Nanobody binding to the aromatic face of a bacterial cold-shock domain: going through the replacements one by one

The awkward thing about this site is that it is greasy and charged at the same time. Several phenylalanines sit close together on the strands, which invites a binder to bring flat, nonpolar side chains. Around them are lysines and a few aspartates, so anything that lands slightly off the patch meets a charge, and the wrong charge costs something. A binder has to cover the rings and still answer the charges at the rim.

The target is a cold-shock DNA-binding domain from bacteria, a small family of proteins known for binding single-stranded nucleic acids. The binder is a nanobody, so three loops (CDR1, CDR2 and CDR3) do most of the work. Everything below, structures and outcomes alike, is computed from predicted complexes and how their interfaces score; nothing has been measured at the bench.

Target sequence: MLQEGKIKFFDSQKGFGFISPNEGNKDIFVHRNNVENLGFDQGLKDGEAVEFDVEETSKGLSAINVRSLA
Starting nanobody: QVQLVESGGGLVQAGDSLRLSCAASGRGFSYYDMGWFRQALGKEREFVAVIRWYNDDTYYTDSVKGRFTISRDNAKNTVYLQMNSLKPEDTAVYYCARVPPGLDDVEDYADNADYWGQGTQVTVSS

The two are predicted to dock like this:
């Protein structure tokens, strides 16, 4: 289910971050490996608009197929 | 760069309570798991408690369950350990640790912590 949101936090050394969805009330975890066209050691910037699908895991919601809309 | 600074340790008598604090610098405190570990003289460092970023789920080692409570205040970038009914066996240096989220097992927290505090001594006399 495709959604849109903005990057709220990204730790480029550890390769994870969080997306604030445009609709919804919980931040969504994202691993760097699920971000399209992201280079090694690179991250997404705070406030960067993204689209993504959401996967439910045993540890909570996780974003997949994440791509920048910039 | 992240710094973790523990405080609140001291010398107390068995049965007393003590509250440890760990102040964290840096961005994104609320997105990390936070843990407390301890090391008694001559022993390996052992897991005490962790509070997860997700839903603030908590886990404790068996010897402290019911006596210790981990909590966090994301607005103050601080994690706490409330230690009640202290025993001489709780004597140790207590360390705060920051752990990237996503680990399944608390046994993996020590090896995956990216920052550690310098520790605060807790001594419980009988």
């Amino acid at each position: 289910m495709l959604q849109e949101g903005k990057i709220k936090f990204f730790d480029s050394q550890k390769g994870f971050g969080f997306i604030s969805p445009n609709e919804g009330n919980k931040d969504i975890f994202v691993h760097r490996n699920n971000v399209e066209n992201l280079g090694f050691d690179q991250g997404l910037k705070d406030g960067e608009a993204v689209e993504f699908d959401v996967e439910e895991t045993s540890k909570g919601l996780s974003a997949i197929n994440v791509r920048s809309l910039a | 760069q992240v710094q973790l600074v523990e405080s609140g340790g001291g010398l107390v008598q068995a049965g007393d309570s003590l509250r440890l604090s760990c102040a964290a610098s840096g961005r994104g405190f609320s997105y990390y798991d936070m843990g407390w570990f301890r090391q008694a003289l001559g022993k390996e460092r052992e897991f005490v408690a962790v509070i997860r970023w997700y839903n603030d789920d908590t886990y404790y080692t068996d010897s402290v369950k019911g006596r210790f409570t981990i909590s966090r205040d994301n607005a103050k970038n601080t994690v706490y350990l409330q230690m009640n009914s202290l025993k001489p066996e709780d004597t140790a240096v207590y360390y705060c640790a920051r752990v990237p989220p996503g680990l399944d097992d608390v046994e993996d927290y020590a090896d995956n912590a990216d920052y550690w505090g310098q520790g605060t001594q807790v001594t419980v006399s009988s």

Numbering simply runs along each chain as shown, so it won't match the usual antibody schemes.

In the starting model, CDR1 lies over the target's phenylalanines. Binder Y31 packs on F9, F18 and D27 and hydrogen-bonds to D27, while Y32 packs on F9 and F16 and hydrogen-bonds to D11. R27 packs on F9 and pairs with D46. In CDR2, W53 covers F18, Y54 lies on K59 and G60, and N55 hydrogen-bonds to K26. In CDR3, P101 sits on F16, F18 and F29, P100 on K14, and D104 forms a salt bridge with K59. Each design below is compared with the best design so far, which at first is this one.

The first design carries S30→R in CDR1. The serine has no steady contact with the target. The binder bearing S30→R is predicted to engage the target about as tightly as the running best does, so the starting design stays in place. The new arginine ends up near K8, another positive charge, and gains no partner. That probably offers little to gain, though the predicted cost is small too.

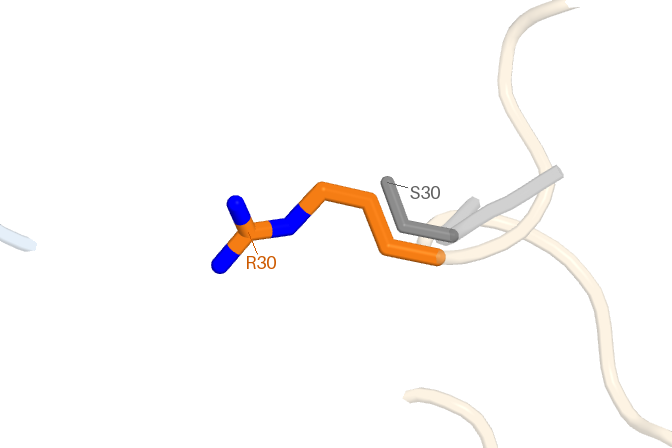
S30→R in close-up, with the old side chain in gray and the new one in orange; no target residue (blue) is close enough to be drawn. Here and below, any dashes link polar atoms that lie close in one sampled model; a bond that most other predictions lack is treated as absent in the text.

Next is P101→G in CDR3. This proline packs on three target phenylalanines, F16, F18 and F29. It is binding to the target that is assessed here, and the variant is predicted to bind less strongly than the running best, which is kept. The model doesn't settle on a dependable position for the changed interface, so there are no new contacts to read. A likely reason is that glycine has no side chain to cover those rings.

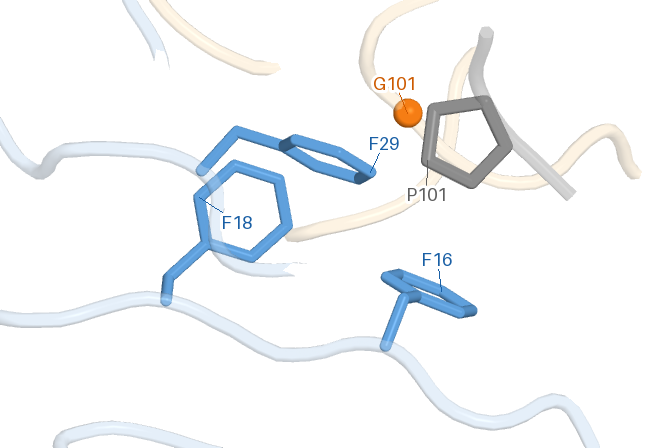
P101→G in close-up, with target residues F16, F18 and F29.

The third design combines Y32→V in CDR1 with Y54→W in CDR2. Y32 packs on F9 and F16 and hydrogen-bonds to D11; Y54 packs on K59 and G60. Y32→V/Y54→W on the target: probable impairment, by the model's estimate, and the starting design is still the one to beat. The predicted pose is too uncertain to trust its contacts. Valine can supply neither the ring nor the hydroxyl of Y32, which may matter, but the two replacements came together and this design can't divide the blame.

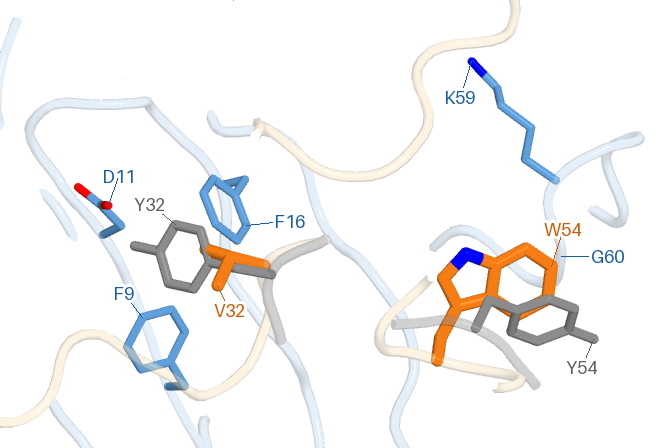
Y32→V/Y54→W laid onto the earlier design's pose, with target residues F9, D11, F16, K59 and G60.

Another pair follows, both in CDR1: R27→Y and Y31→E. R27 packs on F9 and forms a salt bridge with D46, and Y31 packs on F9, F18 and D27 with a hydrogen bond to D27. The binder bearing R27→Y/Y31→E is predicted to engage the target less tightly than the running best does, and isn't carried forward. Again there is no reliable pose. The glutamate would put a negative charge where the tyrosine met D27, a plausible source of trouble, but the loss of R27's charge is mixed in with it.

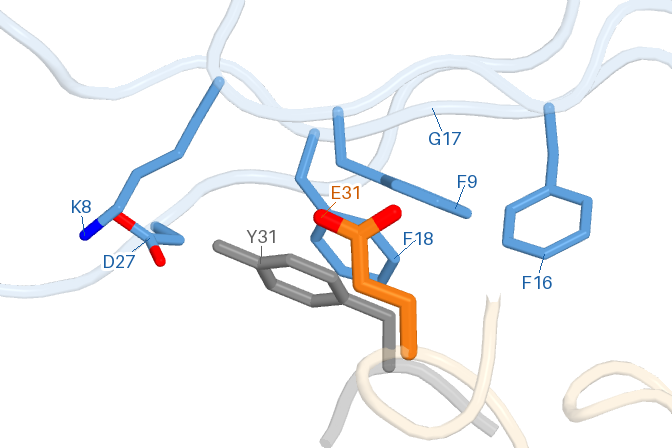
Close-up of Y31→E, from the design that also carries R27→Y, laid onto the earlier design's pose, with target residues K8, F9, F16, G17, F18 and D27.

So what about the opposite charge at the same position? Y31→K, on its own, replaces the tyrosine that touches F9, F18 and D27 with a side chain that could in principle pair with D27. Judged on predicted binding to the target, the variant binds less strongly than the running best, and the starting design stays. The model gives no trustworthy placement for the lysine. The inference is that a possible charge pair with D27 doesn't make up for losing an aromatic ring over the phenylalanines.

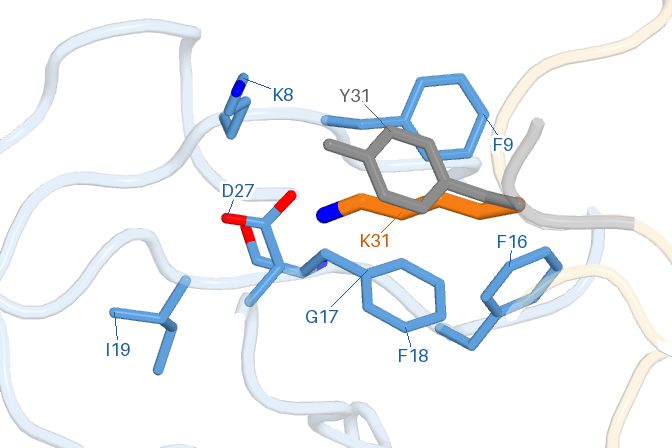
Y31→K laid onto the earlier design's pose, with target residues K8, F9, F16, G17, F18, I19 and D27.

Now a gentler change at that position, Y31→F, together with G102→A in CDR3. Y31→F keeps the ring and drops the hydroxyl that bonds to D27. G102 makes a hydrogen bond to K59 through its backbone. Y31→F/G102→A on the target: a probable wash, as predicted, with no change to the best design so far. F31 still packs on F9 and F18 and now on K8, but loses D27. A102 has no steady contact. Elsewhere P100 picks up F16, L103 picks up F29, and the salt bridge to K59 passes from D104 to D105. Those shifts may offset the losses, though the contacts can't prove it.

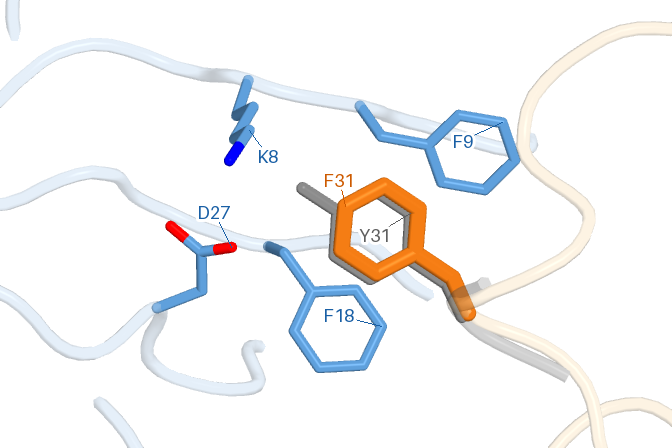
Close-up of Y31→F, from the design that also carries G102→A, with target residues K8, F9, F18 and D27.

Y31→F comes back with a different partner, N55→Q in CDR2. N55 hydrogen-bonds to K26 in the starting model. The binder bearing Y31→F/N55→Q is predicted to engage the target about as tightly as the running best does, and the starting design is retained. F31 packs on K8, F9, F18 and D27, while Q55 makes only slight contact with K26. Both designs with F31 hold level, which suggests the ring at position 31 counts for more than its hydroxyl, with the caveat that each carries a second replacement.

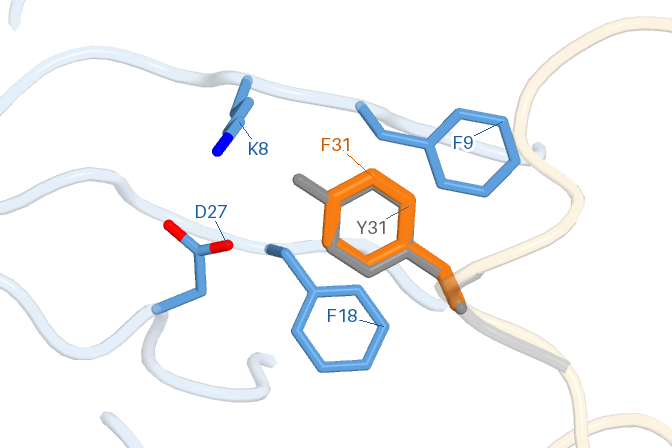
Close-up of Y31→F, from the design that also carries N55→Q, with target residues K8, F9, F18 and D27.

R27→V takes R27 on alone. The arginine packs on F9 and pairs with D46. On predicted binding to the target, this variant comes out weaker than the running best, and the replacement is dropped. No confident set of contacts replaces the old one. Valine is shorter and uncharged, so it can't pair with D46 and has less to lay against F9; either could explain the loss.

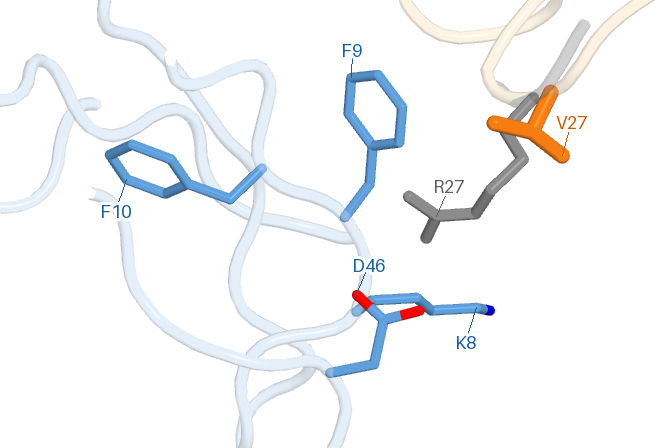
R27→V laid onto the earlier design's pose, with target residues K8, F9, F10 and D46.

Y32→R swaps the tyrosine that packs on F9 and F16 and bonds to D11 for a positive charge, which on paper could suit that aspartate. Y32→R on the target: probable impairment, according to the prediction, so Y32 stays. The modelled interface is too uncertain to show where the arginine goes. Attraction to D11 apparently doesn't replace an aromatic side chain facing two phenylalanines.

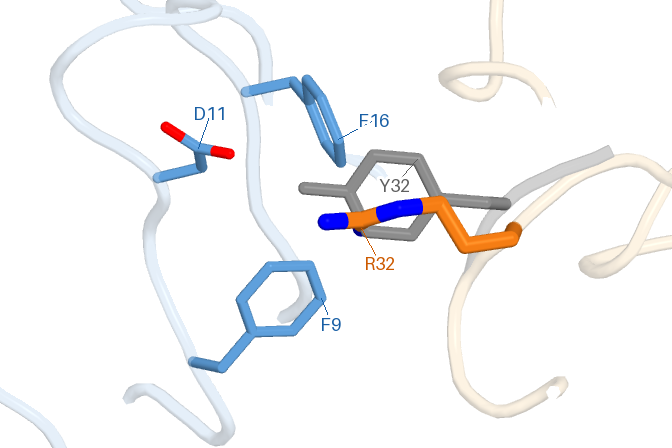
Y32→R in close-up, with target residues F9, D11 and F16.

Y32→M asks the same position a different question: is any large, nonpolar side chain enough next to F9 and F16, without the link to D11? The binder bearing Y32→M is expected to engage the target less tightly than the running best does, and the starting design carries on. Here too the pose can't be relied on. Methionine is greasy, but it has neither a ring nor a hydroxyl, and this design can't say which of the two is missed more.

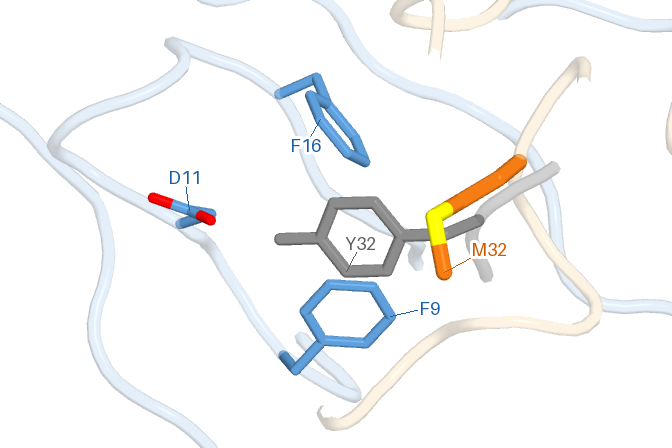
Y32→M in close-up, with target residues F9, D11 and F16.

Back in CDR3, P100→F and G102→D are made together. P100 packs on K14, and G102 gives K59 its backbone hydrogen bond. The variant is assessed for binding to the target and is predicted to bind less strongly than the running best, so neither replacement is kept. With no dependable pose, the contacts don't explain the result. An aspartate near K59 looks sensible on charge alone, yet the pair fails to help, and the two effects can't be separated.

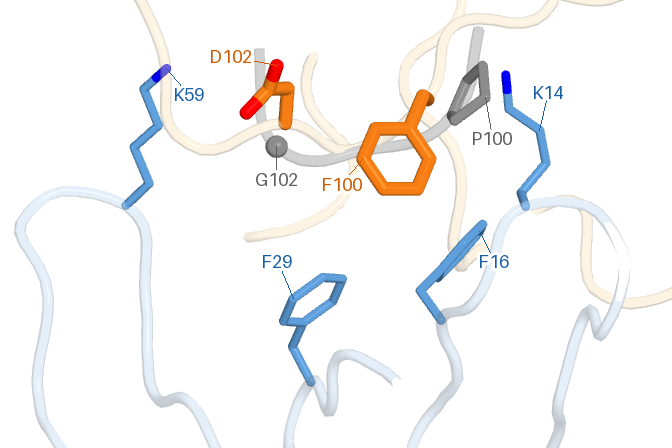
P100→F/G102→D in close-up, with target residues K14, F16, F29 and K59.

G28→F goes into CDR1, where the glycine only grazes F9. G28→F on the target: probable improvement, in the model's view, and this becomes the best design so far. F28 packs on F9 and P100 gains F16, while R27 loses its salt bridge with D46. The likely reason is simple: a ring now covers part of F9 where there was no side chain before, and that seems to outweigh the lost charge pair.

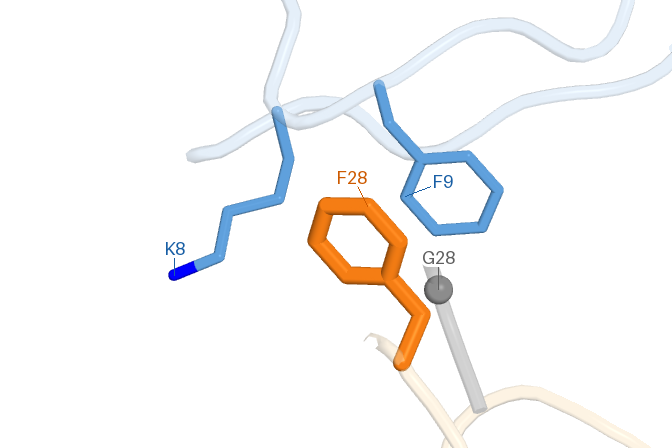
G28→F in close-up, with target residues K8 and F9.

With F28 in place, F28→W tests a larger ring against the one that packs on F9. The binder bearing F28→W is predicted to engage the target about as tightly as the running best does, so F28 remains. W28 packs on both K8 and F9. The extra aromatic surface finds an extra neighbor but no clear predicted benefit, as if phenylalanine already does most of what is needed here.

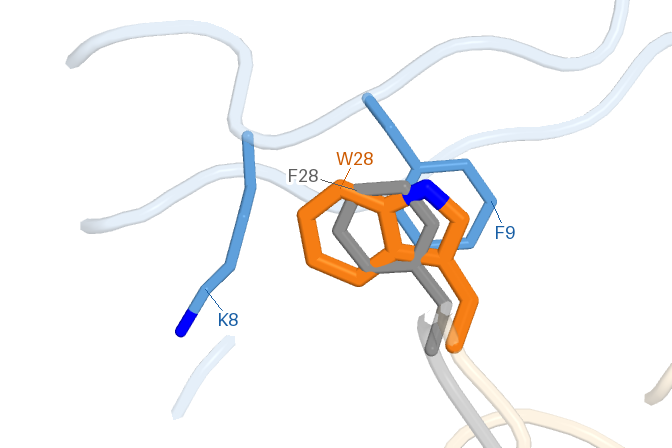
F28→W in close-up, with target residues K8 and F9.

The next design pairs Y32→N in CDR1 with L103→Y in CDR3. In the current best model Y32 packs on F16, and L103 only brushes K59. In terms of predicted binding to the target, the variant is far weaker than the running best, which is unchanged. No reliable contacts can be read from it. Asparagine is small and polar, a poor substitute for a ring beside F16, but L103→Y may share in this large loss.

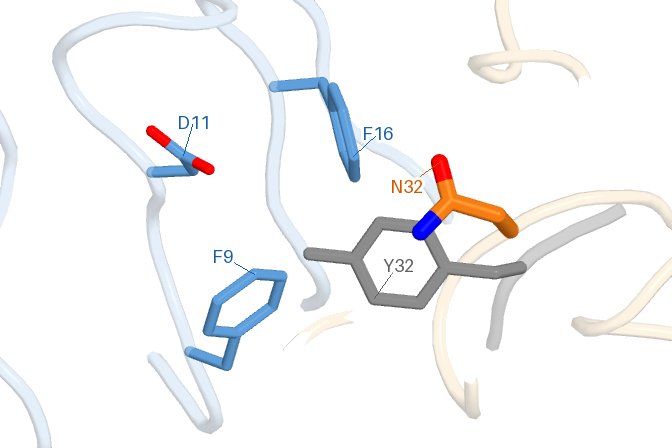
Close-up of Y32→N, from the design that also carries L103→Y, with target residues F9, D11 and F16.

G102→Y/D114→L changes both ends of CDR3. G102 holds K59 through its backbone, and D114 sits uncomfortably near D11, like charge to like. G102→Y/D114→L on the target: probable impairment, by prediction, and both residues revert. This time the contacts are visible. Y102 packs on F16, F29 and H31, L114 packs on K14, and the backbones of P101 and L103 bond to K59. But P100 loses K14 and F16, and R52 now sits near K59, positive beside positive. The bulky tyrosine may be displacing its neighbors, though the pair leaves that open.

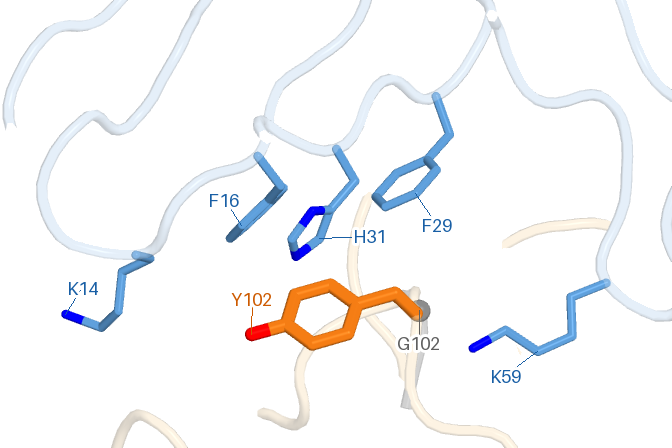
Close-up of G102→Y, from the design that also carries D114→L, with target residues K14, F16, F29, H31 and K59.

Y31→V returns to the tyrosine over F9, F18 and D27, this time with a small nonpolar side chain. The binder bearing Y31→V is predicted to engage the target far less tightly than the running best does, so Y31 stays. The model has no dependable pose to offer. Valine is nonpolar but has no ring, which fits the picture from lysine at this position: the aromatic group seems to be what matters.

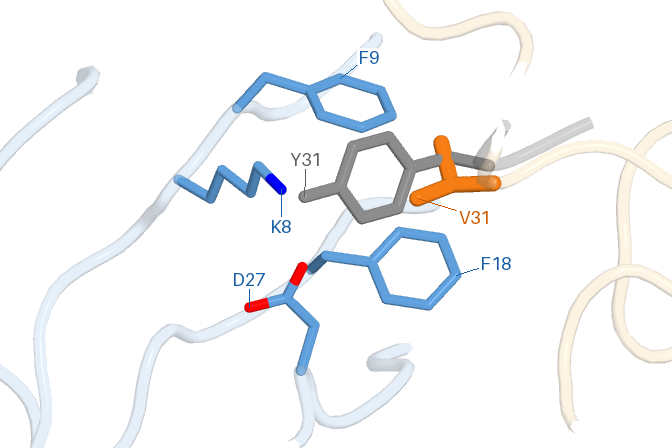
Y31→V in close-up, with target residues K8, F9, F18 and D27.

W53→Y in CDR2 comes with D108→E in CDR3. W53 packs on F18; D108 has no steady contact with the target. When binding to the target is assessed, the variant is predicted to bind more strongly than the running best, and both replacements are carried forward. Y53 still packs on F18, and E108 still touches nothing steadily. The listed contacts therefore don't explain the gain, and it can't be assigned to either replacement.

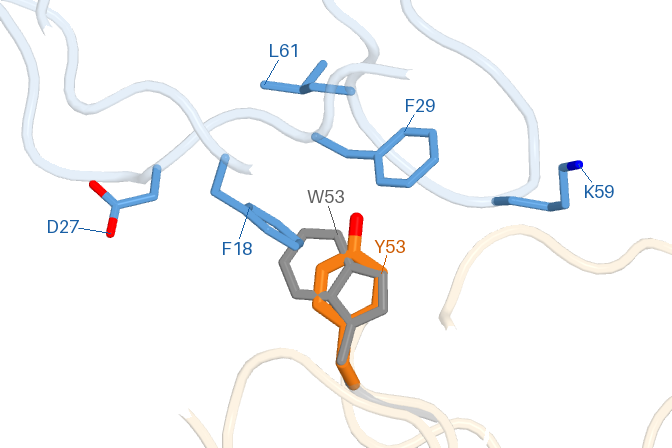
Close-up of W53→Y, from the design that also carries D108→E, with target residues F18, D27, F29, K59 and L61.

Finally, G102→H puts a side chain on the glycine whose backbone bonds to K59. G102→H on the target: probable improvement, and a large one as predicted, making this the new best design. H102 packs on F29, K59 and G60, and its side chain hydrogen-bonds to the backbone of K59. Histidine is both aromatic and polar, and mid-sized, so it can plausibly serve the greasy and the polar neighbors at once.

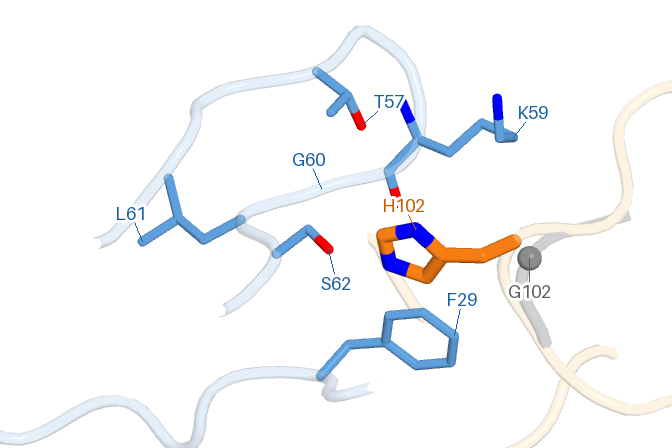
G102→H in close-up, with target residues F29, T57, K59, G60, L61 and S62.

That last design is the best overall, and it is predicted to bind far more strongly than the starting one. It carries G28→F, W53→Y, D108→E and G102→H.

Final nanobody: QVQLVESGGGLVQAGDSLRLSCAASGRFFSYYDMGWFRQALGKEREFVAVIRYYNDDTYYTDSVKGRFTISRDNAKNTVYLQMNSLKPEDTAVYYCARVPPHLDDVEEYADNADYWGQGTQVTVSS

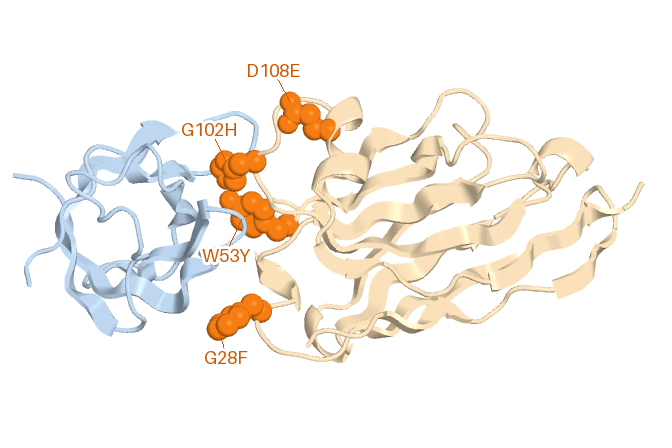
The whole final complex, with the target in pale blue, the binder in pale orange, and the side chains that differ from the start as orange spheres.

So what does this target want from a binder? The predictions favor aromatic side chains from CDR1 over the phenylalanine patch. Position 31 wants a ring: lysine and valine each lose alone, glutamate loses in a pair, and phenylalanine holds level in two pairs. Position 32 is best left as tyrosine, since arginine and methionine lose alone and valine and asparagine lose in pairs; phenylalanine there is untested. Position 28 rewards a ring against F9, with tryptophan no better than phenylalanine. R27 is worth keeping, given the loss with valine, even though its salt bridge to D46 is gone once F28 arrives.

In CDR3, keep P101 on F16, F18 and F29. Position 102, beside K59, favors histidine; alanine is level, and aspartate and tyrosine lose, but all three came with partners. An acid at 104 to pair with K59 fits the target's charge, though it is never tested directly. In CDR2, tyrosine at 53 keeps the contact with F18, with its share of the gain unsettled. What to avoid is trading a ring over the patch for a charge or a small side chain, and expecting an added positive charge near K8 to help.